Q: The target is the flagellar protein FlgN from a Clostridiaceae bacterium: MAGGDGMDMEFVESLRMSKRKEYMKLSELSDLTEQLAQATERRDEVSAKMLVAMRQQPLLELHEIEETIREGVLHQEEEDAIRLSALMDGEEVSGPLLEEEQALREMCERNRRVMERIASVDRRVSLGLGGKRSFYNNFR
The starting minibinder is: MKKIKLSEEAKKEVKEVFKEAAKKPYKKKDAILAYLKALNIGYIGDGLPNEELVKQIEEIAKEELKKK

The two are predicted to dock like this:
Amino acid sequence: MAGGDGMDMEFVESLRMSKRKEYMKLSELSDLTEQLAQATERRDEVSAKMLVAMRQQPLLELHEIEETIREGVLHQEEEDAIRLSALMDGEEVSGPLLEEEQALREMCERNRRVMERIASVDRRVSLGLGGKRSFYNNFR
Amino acid sequence: MKKIKLSEEAKKEVKEVFKEAAKKPYKKKDAILAYLKALNIGYIGDGLPNEELVKQIEEIAKEELKKK
Repeated sequence: MAGGDGMDMEFVESLRMSKRKEYMKLSELSDLTEQLAQATERRDEVSAKMLVAMRQQPLLELHEIEETIREGVLHQEEEDAIRLSALMDGEEVSGPLLEEEQALREMCERNRRVMERIASVDRRVSLGLGGKRSFYNNFR
Repeated sequence: MKKIKLSEEAKKEVKEVFKEAAKKPYKKKDAILAYLKALNIGYIGDGLPNEELVKQIEEIAKEELKKK
């Protein structure tokens, strides 16, 4: 196997499909979060409570998807697990990318952008901040 | 409208979210998902996003992630 030396491309494709499911759930969460922000702005408590409750299911599903991905990656050979984790986290990897690896990286990057948008909307309404998440900066 | 305060039950749940996140390497993605999950736990108890509620959640995160 070129550019992945022994990497199971069927598994890489399964990761991409899991990330596609993640994208769909993130899109659902994004819509709910925008609606929650608007309900909060207008002080509509009934709608806000309903939207918070509705966010529970996609958040649970996102957790389950991430746990499934983590467990699958942990079952791979150590070098493969390190490479896949780097690809999914947007870190540089050595060597050429196979078509499957590039598709996985692109999907992970899209999901990351959606997550950042959701957090930005939530933060802007609740914290009055226009950009960076404050506690994320404090992790350093 | 009274000031928002995390219940003791919600504090325990938020602490658990960040304790689980702290067991993993700090990745930007993992931090964002943990943060969103903790916010929703707090919002369920109050029903509205609120800066004071978010500050309380951030303080819990800071303490739990520092322990690693």

A: All structures and outcomes here are computed rather than measured, so each verdict on binding is a prediction from a modelled interface.

Q: What does the binder swap Leu48Asn do?

A: The modelled interface deteriorates. Leu48, in a binder loop, rests against the target's Glu45, whereas the asparagine mutant has no reliable placement on the target. A shorter, polar side chain may be a poor substitute for leucine's nonpolar surface.

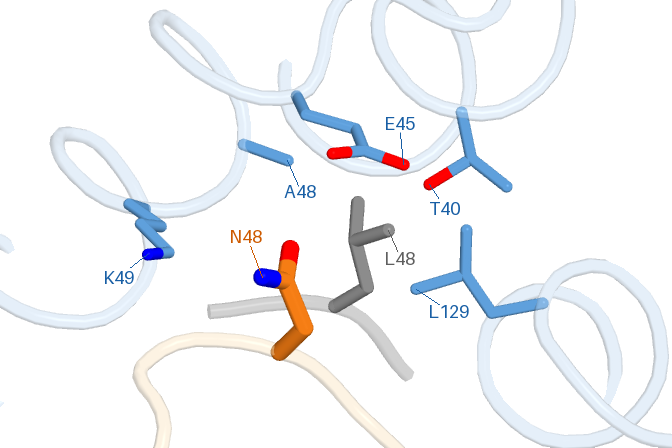
Leu48Asn near the target's Glu45, Ala48 and Lys49, with the old side chain gray, the new one orange and target residues blue. Here and below, any dashes link polar atoms that lie close in one sampled model; the text follows the consensus of the predictions, so the two can differ.

Q: And Lys28Met, in the binder's second helix?

A: The modelled interface is essentially unchanged. Neither side chain keeps a consistent contact with the target at this stage, which probably explains why losing the charge matters little. The starting design stays.

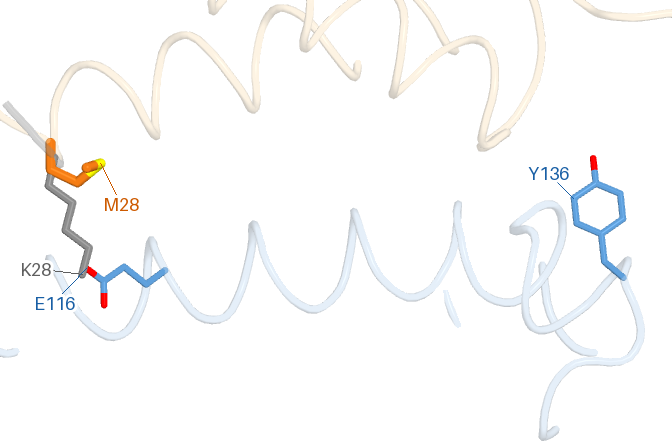
Lys28Met, with the target's Glu116 and Tyr136.

Q: What about Tyr43Trp, further along that helix?

A: It makes the modelled interface deteriorate. Tyrosine lies against the target's Val52 and Asp122 and hydrogen-bonds to Asp122 and Ser126. With tryptophan the binding position becomes uncertain, perhaps because the double ring is too bulky for this site.

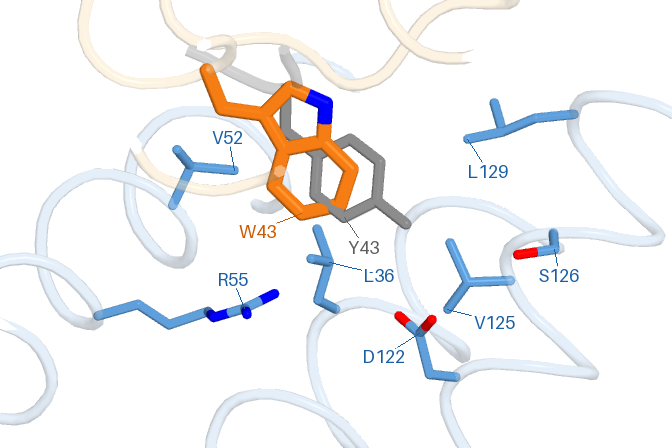
Tyr43Trp, with the target's Val52, Asp122 and Ser126.

Q: And Tyr43Phe at the same position?

A: The modelled interface holds about level. Phenylalanine loses the hydrogen bonds but still touches the target's Val52 and Asp122, and the binder shifts so that its Leu39 also meets Asp122. The ring seems to matter more than the hydroxyl. With no gain, tyrosine is kept.

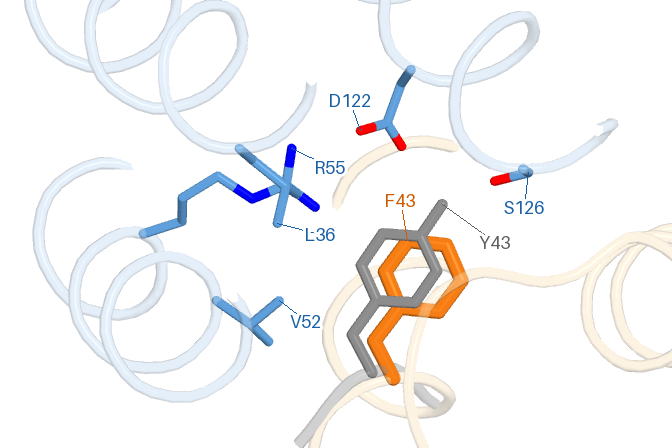
Tyr43Phe beside the target's Val52, Asp122 and Ser126.

Q: How does Tyr35Ile fare?

A: Here the modelled interface deteriorates. Tyr35, also in the second helix, leans on the target's Phe135, and the mutant finds no dependable docking position. Isoleucine may lack the reach and flat face that suit an aromatic partner.

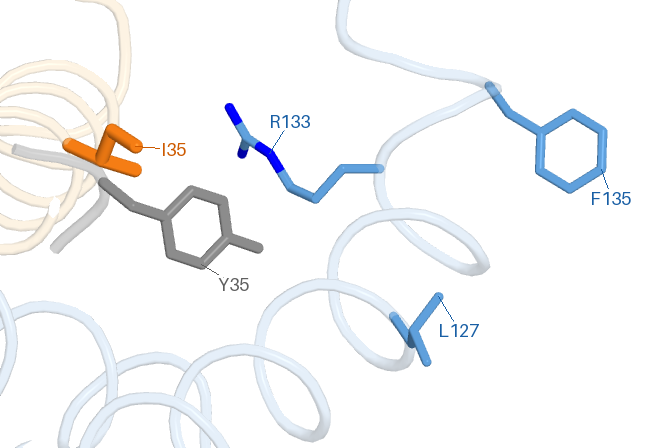
Tyr35Ile, with the target's Leu127, Arg133 and Phe135.

Q: What happens with Leu36Ile, next door?

A: The modelled interface improves. Both side chains sit against the target's Ile118 and Ala119, but contacts change elsewhere. The binder's Leu39 reaches Asp122, its Pro49 meets Ser126 and its Glu58 forms a salt bridge with Arg123, while its Leu33 leaves Glu66. Branching closer to the backbone may seat the helix a little differently. This becomes the best design so far.

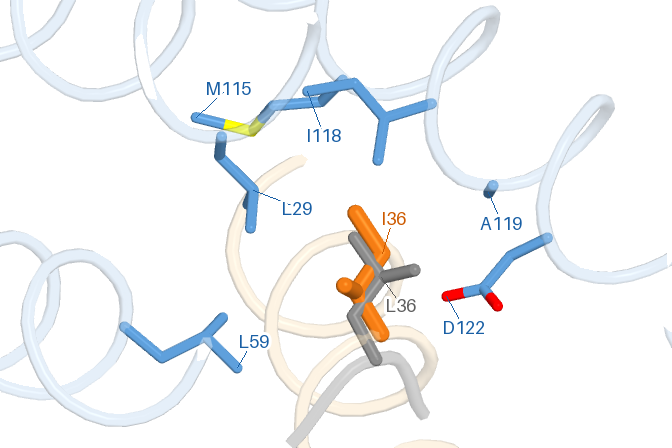
Leu36Ile, with the target's Leu59, Ile118 and Ala119.

Q: What does adding Lys37Ile do?

A: It improves the modelled interface. Old and new side chains both touch the target's Leu59, so the contacts alone do not explain the gain. A wholly nonpolar residue plausibly suits that leucine better than a flexible, charged one. The best design so far now carries Leu36Ile/Lys37Ile.

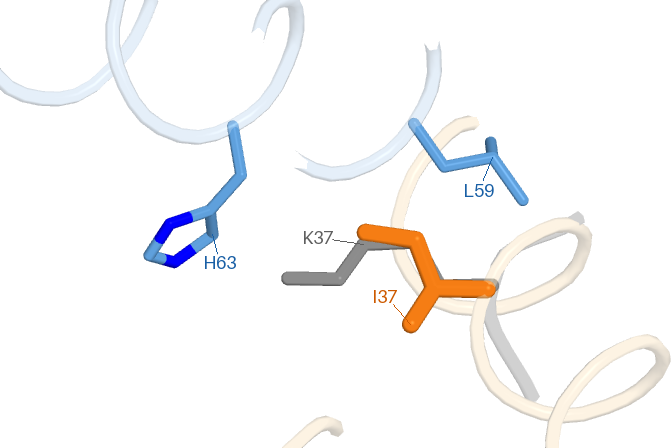
Lys37Ile beside the target's Leu59 and His63.

Q: And Ile36Pro on that design?

A: The modelled interface deteriorates sharply. Ile36 now nestles among the target's Leu59, Ile118 and Ala119, while the proline mutant cannot be placed with confidence. Proline offers less nonpolar reach and has no backbone amide hydrogen, so it probably disturbs both the packing and the helix.

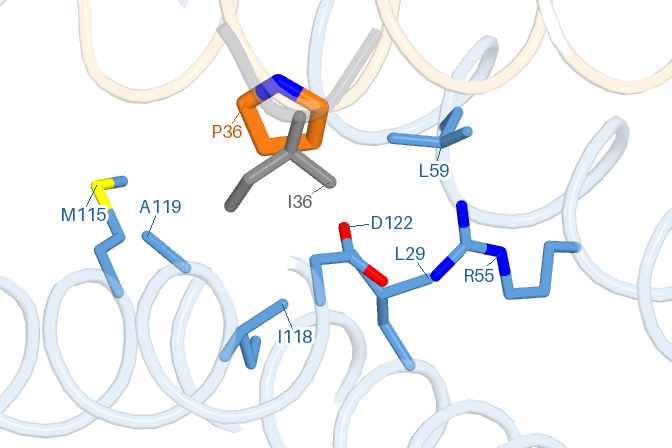
Ile36Pro, with the target's Leu59, Ile118 and Ala119.

Q: Back in the loop, what about Leu48Lys?

A: A large deterioration of the modelled interface follows. Lysine trades leucine's packing against the target's Glu45 for a salt bridge with it, and the binder's Ile36 loses touch with Leu59. Exposed charge pairs often contribute little because water competes for them. Taken with asparagine, this suggests a preference for a nonpolar side chain.

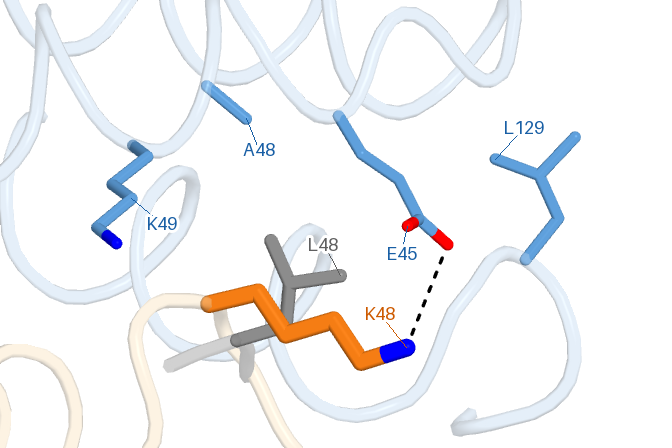
Leu48Lys near the target's Glu45 and Lys49.

Q: How does Ile37Pro turn out?

A: The modelled interface deteriorates greatly. Proline still touches the target's Leu59, but the binder moves. Its Ile32 slips from Met115 and Glu116 to Ala119, and its Leu33 leaves Leu62, although its Lys27 gains salt bridges with Asp89 and Glu91. A distorted helix is the likely cause.

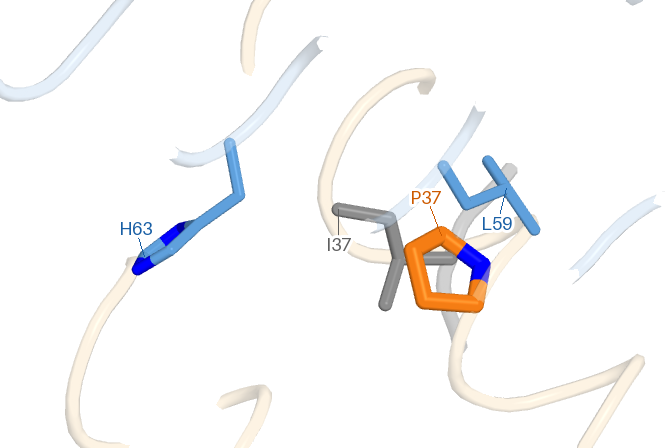
Ile37Pro, with the target's Leu59 and His63.

Q: And Leu33Ile, a turn earlier in the helix?

A: With it, the modelled interface deteriorates markedly. Leucine contacts the target's Leu62, whereas isoleucine meets Glu66 and Met115, and the binder's Tyr43 stops packing against Asp122. The same exchange helps at binder position 36, so side-chain shape appears to count as well as hydrophobicity.

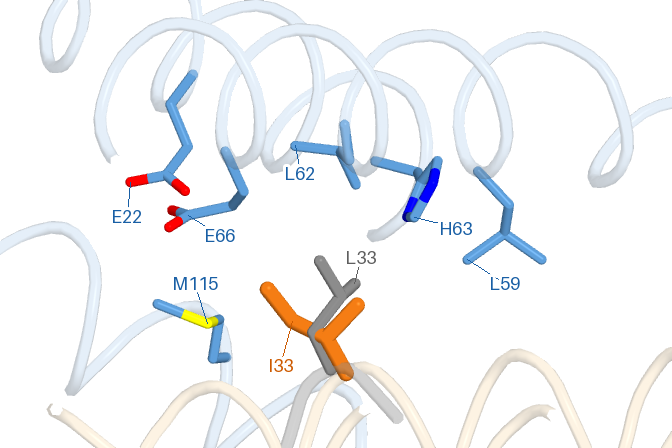
Leu33Ile among the target's Leu62, Glu66 and Met115.

Q: What comes of Tyr43Ala?

A: The modelled interface deteriorates severely. Tyrosine here touches the target's Leu36, Val52 and Asp122 and hydrogen-bonds to Asp122 and Ser126. With only a methyl group left, no trustworthy binding position emerges. Since phenylalanine is tolerated and tryptophan is not, the site seems to want a single aromatic ring.

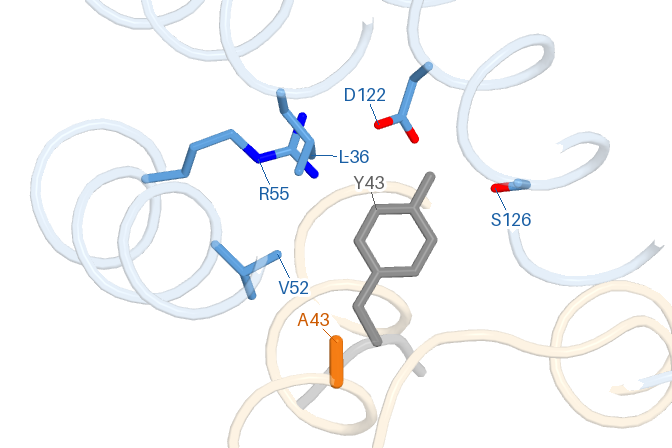
Tyr43Ala, with the target's Leu36, Val52, Asp122 and Ser126.

Q: What about Lys29Ser, near the start of the second helix?

A: The modelled interface improves substantially. The binder's lysine sits close to the target's Lys19, positive against positive. Serine removes that pairing, hydrogen-bonds to Glu66 and touches Met115.

The preceding binder loop changes partners too: Lys24 leaves the target's Glu67 and the like-charged Arg70, while the backbones of Lys23 and Pro25 hydrogen-bond to Arg70. Less repulsion and a better seated loop may both contribute. The swap joins the best design so far.

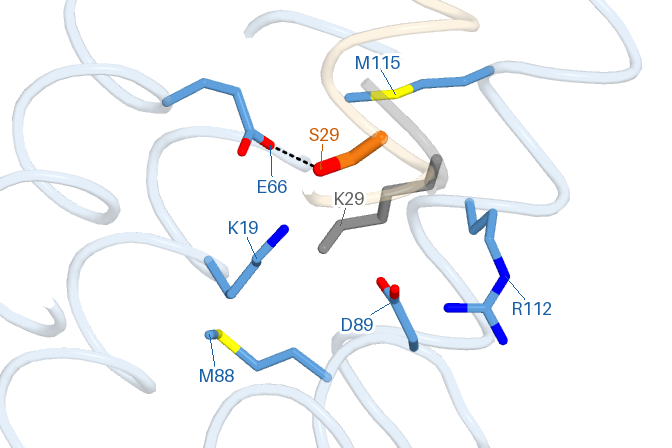
Lys29Ser, with the target's Lys19, Glu66 and Met115.

Q: And its neighbour, Asp30Gln?

A: The modelled interface deteriorates. Aspartate lies near the target's like-charged Glu66 and Glu67 but forms a salt bridge with Arg70. Glutamine hydrogen-bonds to Glu66 instead, and the binder's Lys23 and Pro25 lose their hold on Arg70 as Lys24 returns to it. The salt bridge and loop contacts seem worth more than relief from repulsion.

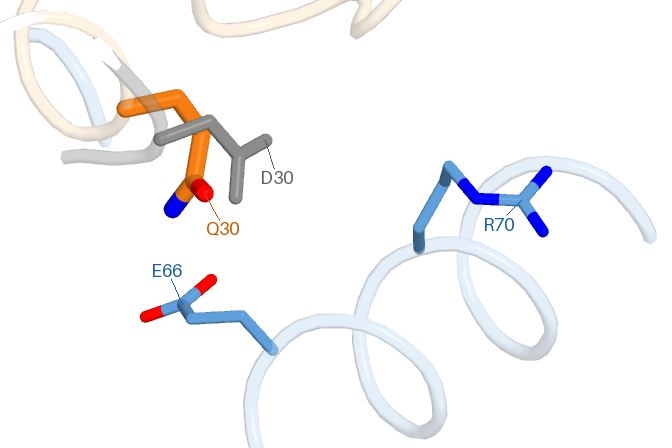
Asp30Gln between the target's Glu66 and Arg70.

Q: What does Ile32Val do?

A: This mutant's modelled interface deteriorates. Isoleucine spans the target's Arg112, Met115 and Glu116. Valine, one carbon smaller, keeps Met115 and Glu116 but misses Arg112, which the binder's Lys28 also stops packing against. The extra reach probably helps hold this end of the helix in place.

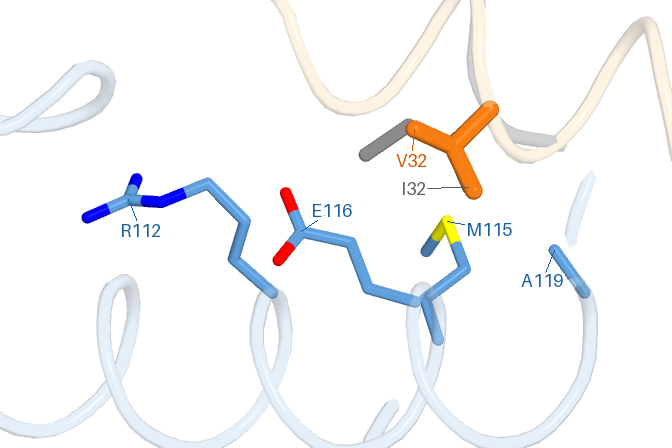
Ile32Val, with the target's Arg112, Met115 and Glu116.

Q: And Val54Gln, in the binder's third helix?

A: The modelled interface deteriorates by a wide margin. Valine rests on the target's Ser126 and Leu127. Glutamine hydrogen-bonds to Ser126 and the Asp122 backbone and touches Arg123, but gives up Leu127. The distant binder loop also rearranges, losing the backbone bonds from Lys23 and Pro25 to Arg70. The new polar contacts apparently do not repay these losses.

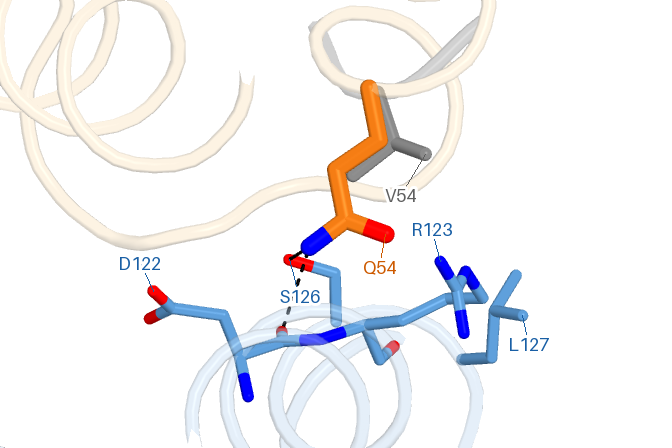
Val54Gln, with the target's Asp122, Arg123, Ser126 and Leu127.

Q: Which design comes out best overall?

A: The one carrying Lys29Ser/Leu36Ile/Lys37Ile, whose interface is confidently predicted and greatly improved over the start: MKKIKLSEEAKKEVKEVFKEAAKKPYKKSDAILAYIIALNIGYIGDGLPNEELVKQIEEIAKEELKKK

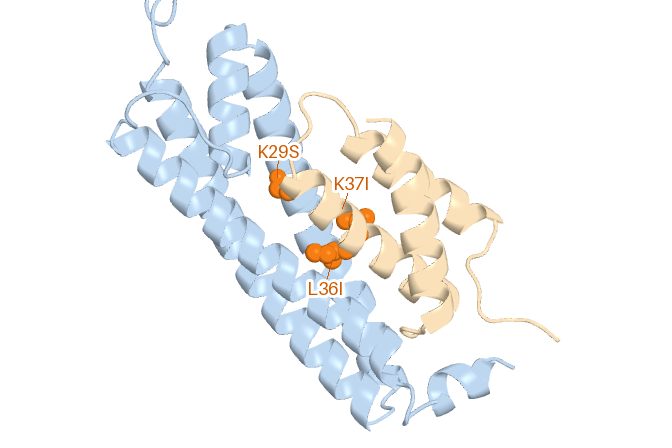
The final complex, with the target pale blue, the binder pale orange and side chains that differ from the start as orange spheres.

Q: What does this target want from a binder?

A: The predictions favor an unbroken second helix with well-fitted nonpolar side chains: Ile32 against the target's Arg112 and Met115, Leu33 against Leu62, Ile36 against Leu59, Ile118 and Ala119, and Ile37 against Leu59. Binder position 43 suits tyrosine or phenylalanine, facing Val52 and Asp122, and tyrosine beats isoleucine at 35. Beyond that helix, the binder's Leu48 and Val54 are best left nonpolar.

Near the target's Lys19, Glu66 and Arg70, the predictions favor a small, neutral serine at binder position 29 and aspartate at 30. They argue against lysine at 29, proline at 36 or 37, isoleucine at 33, a smaller residue at 32, and tryptophan or alanine at 43. They also discourage giving up nonpolar packing merely to gain a hydrogen bond or salt bridge.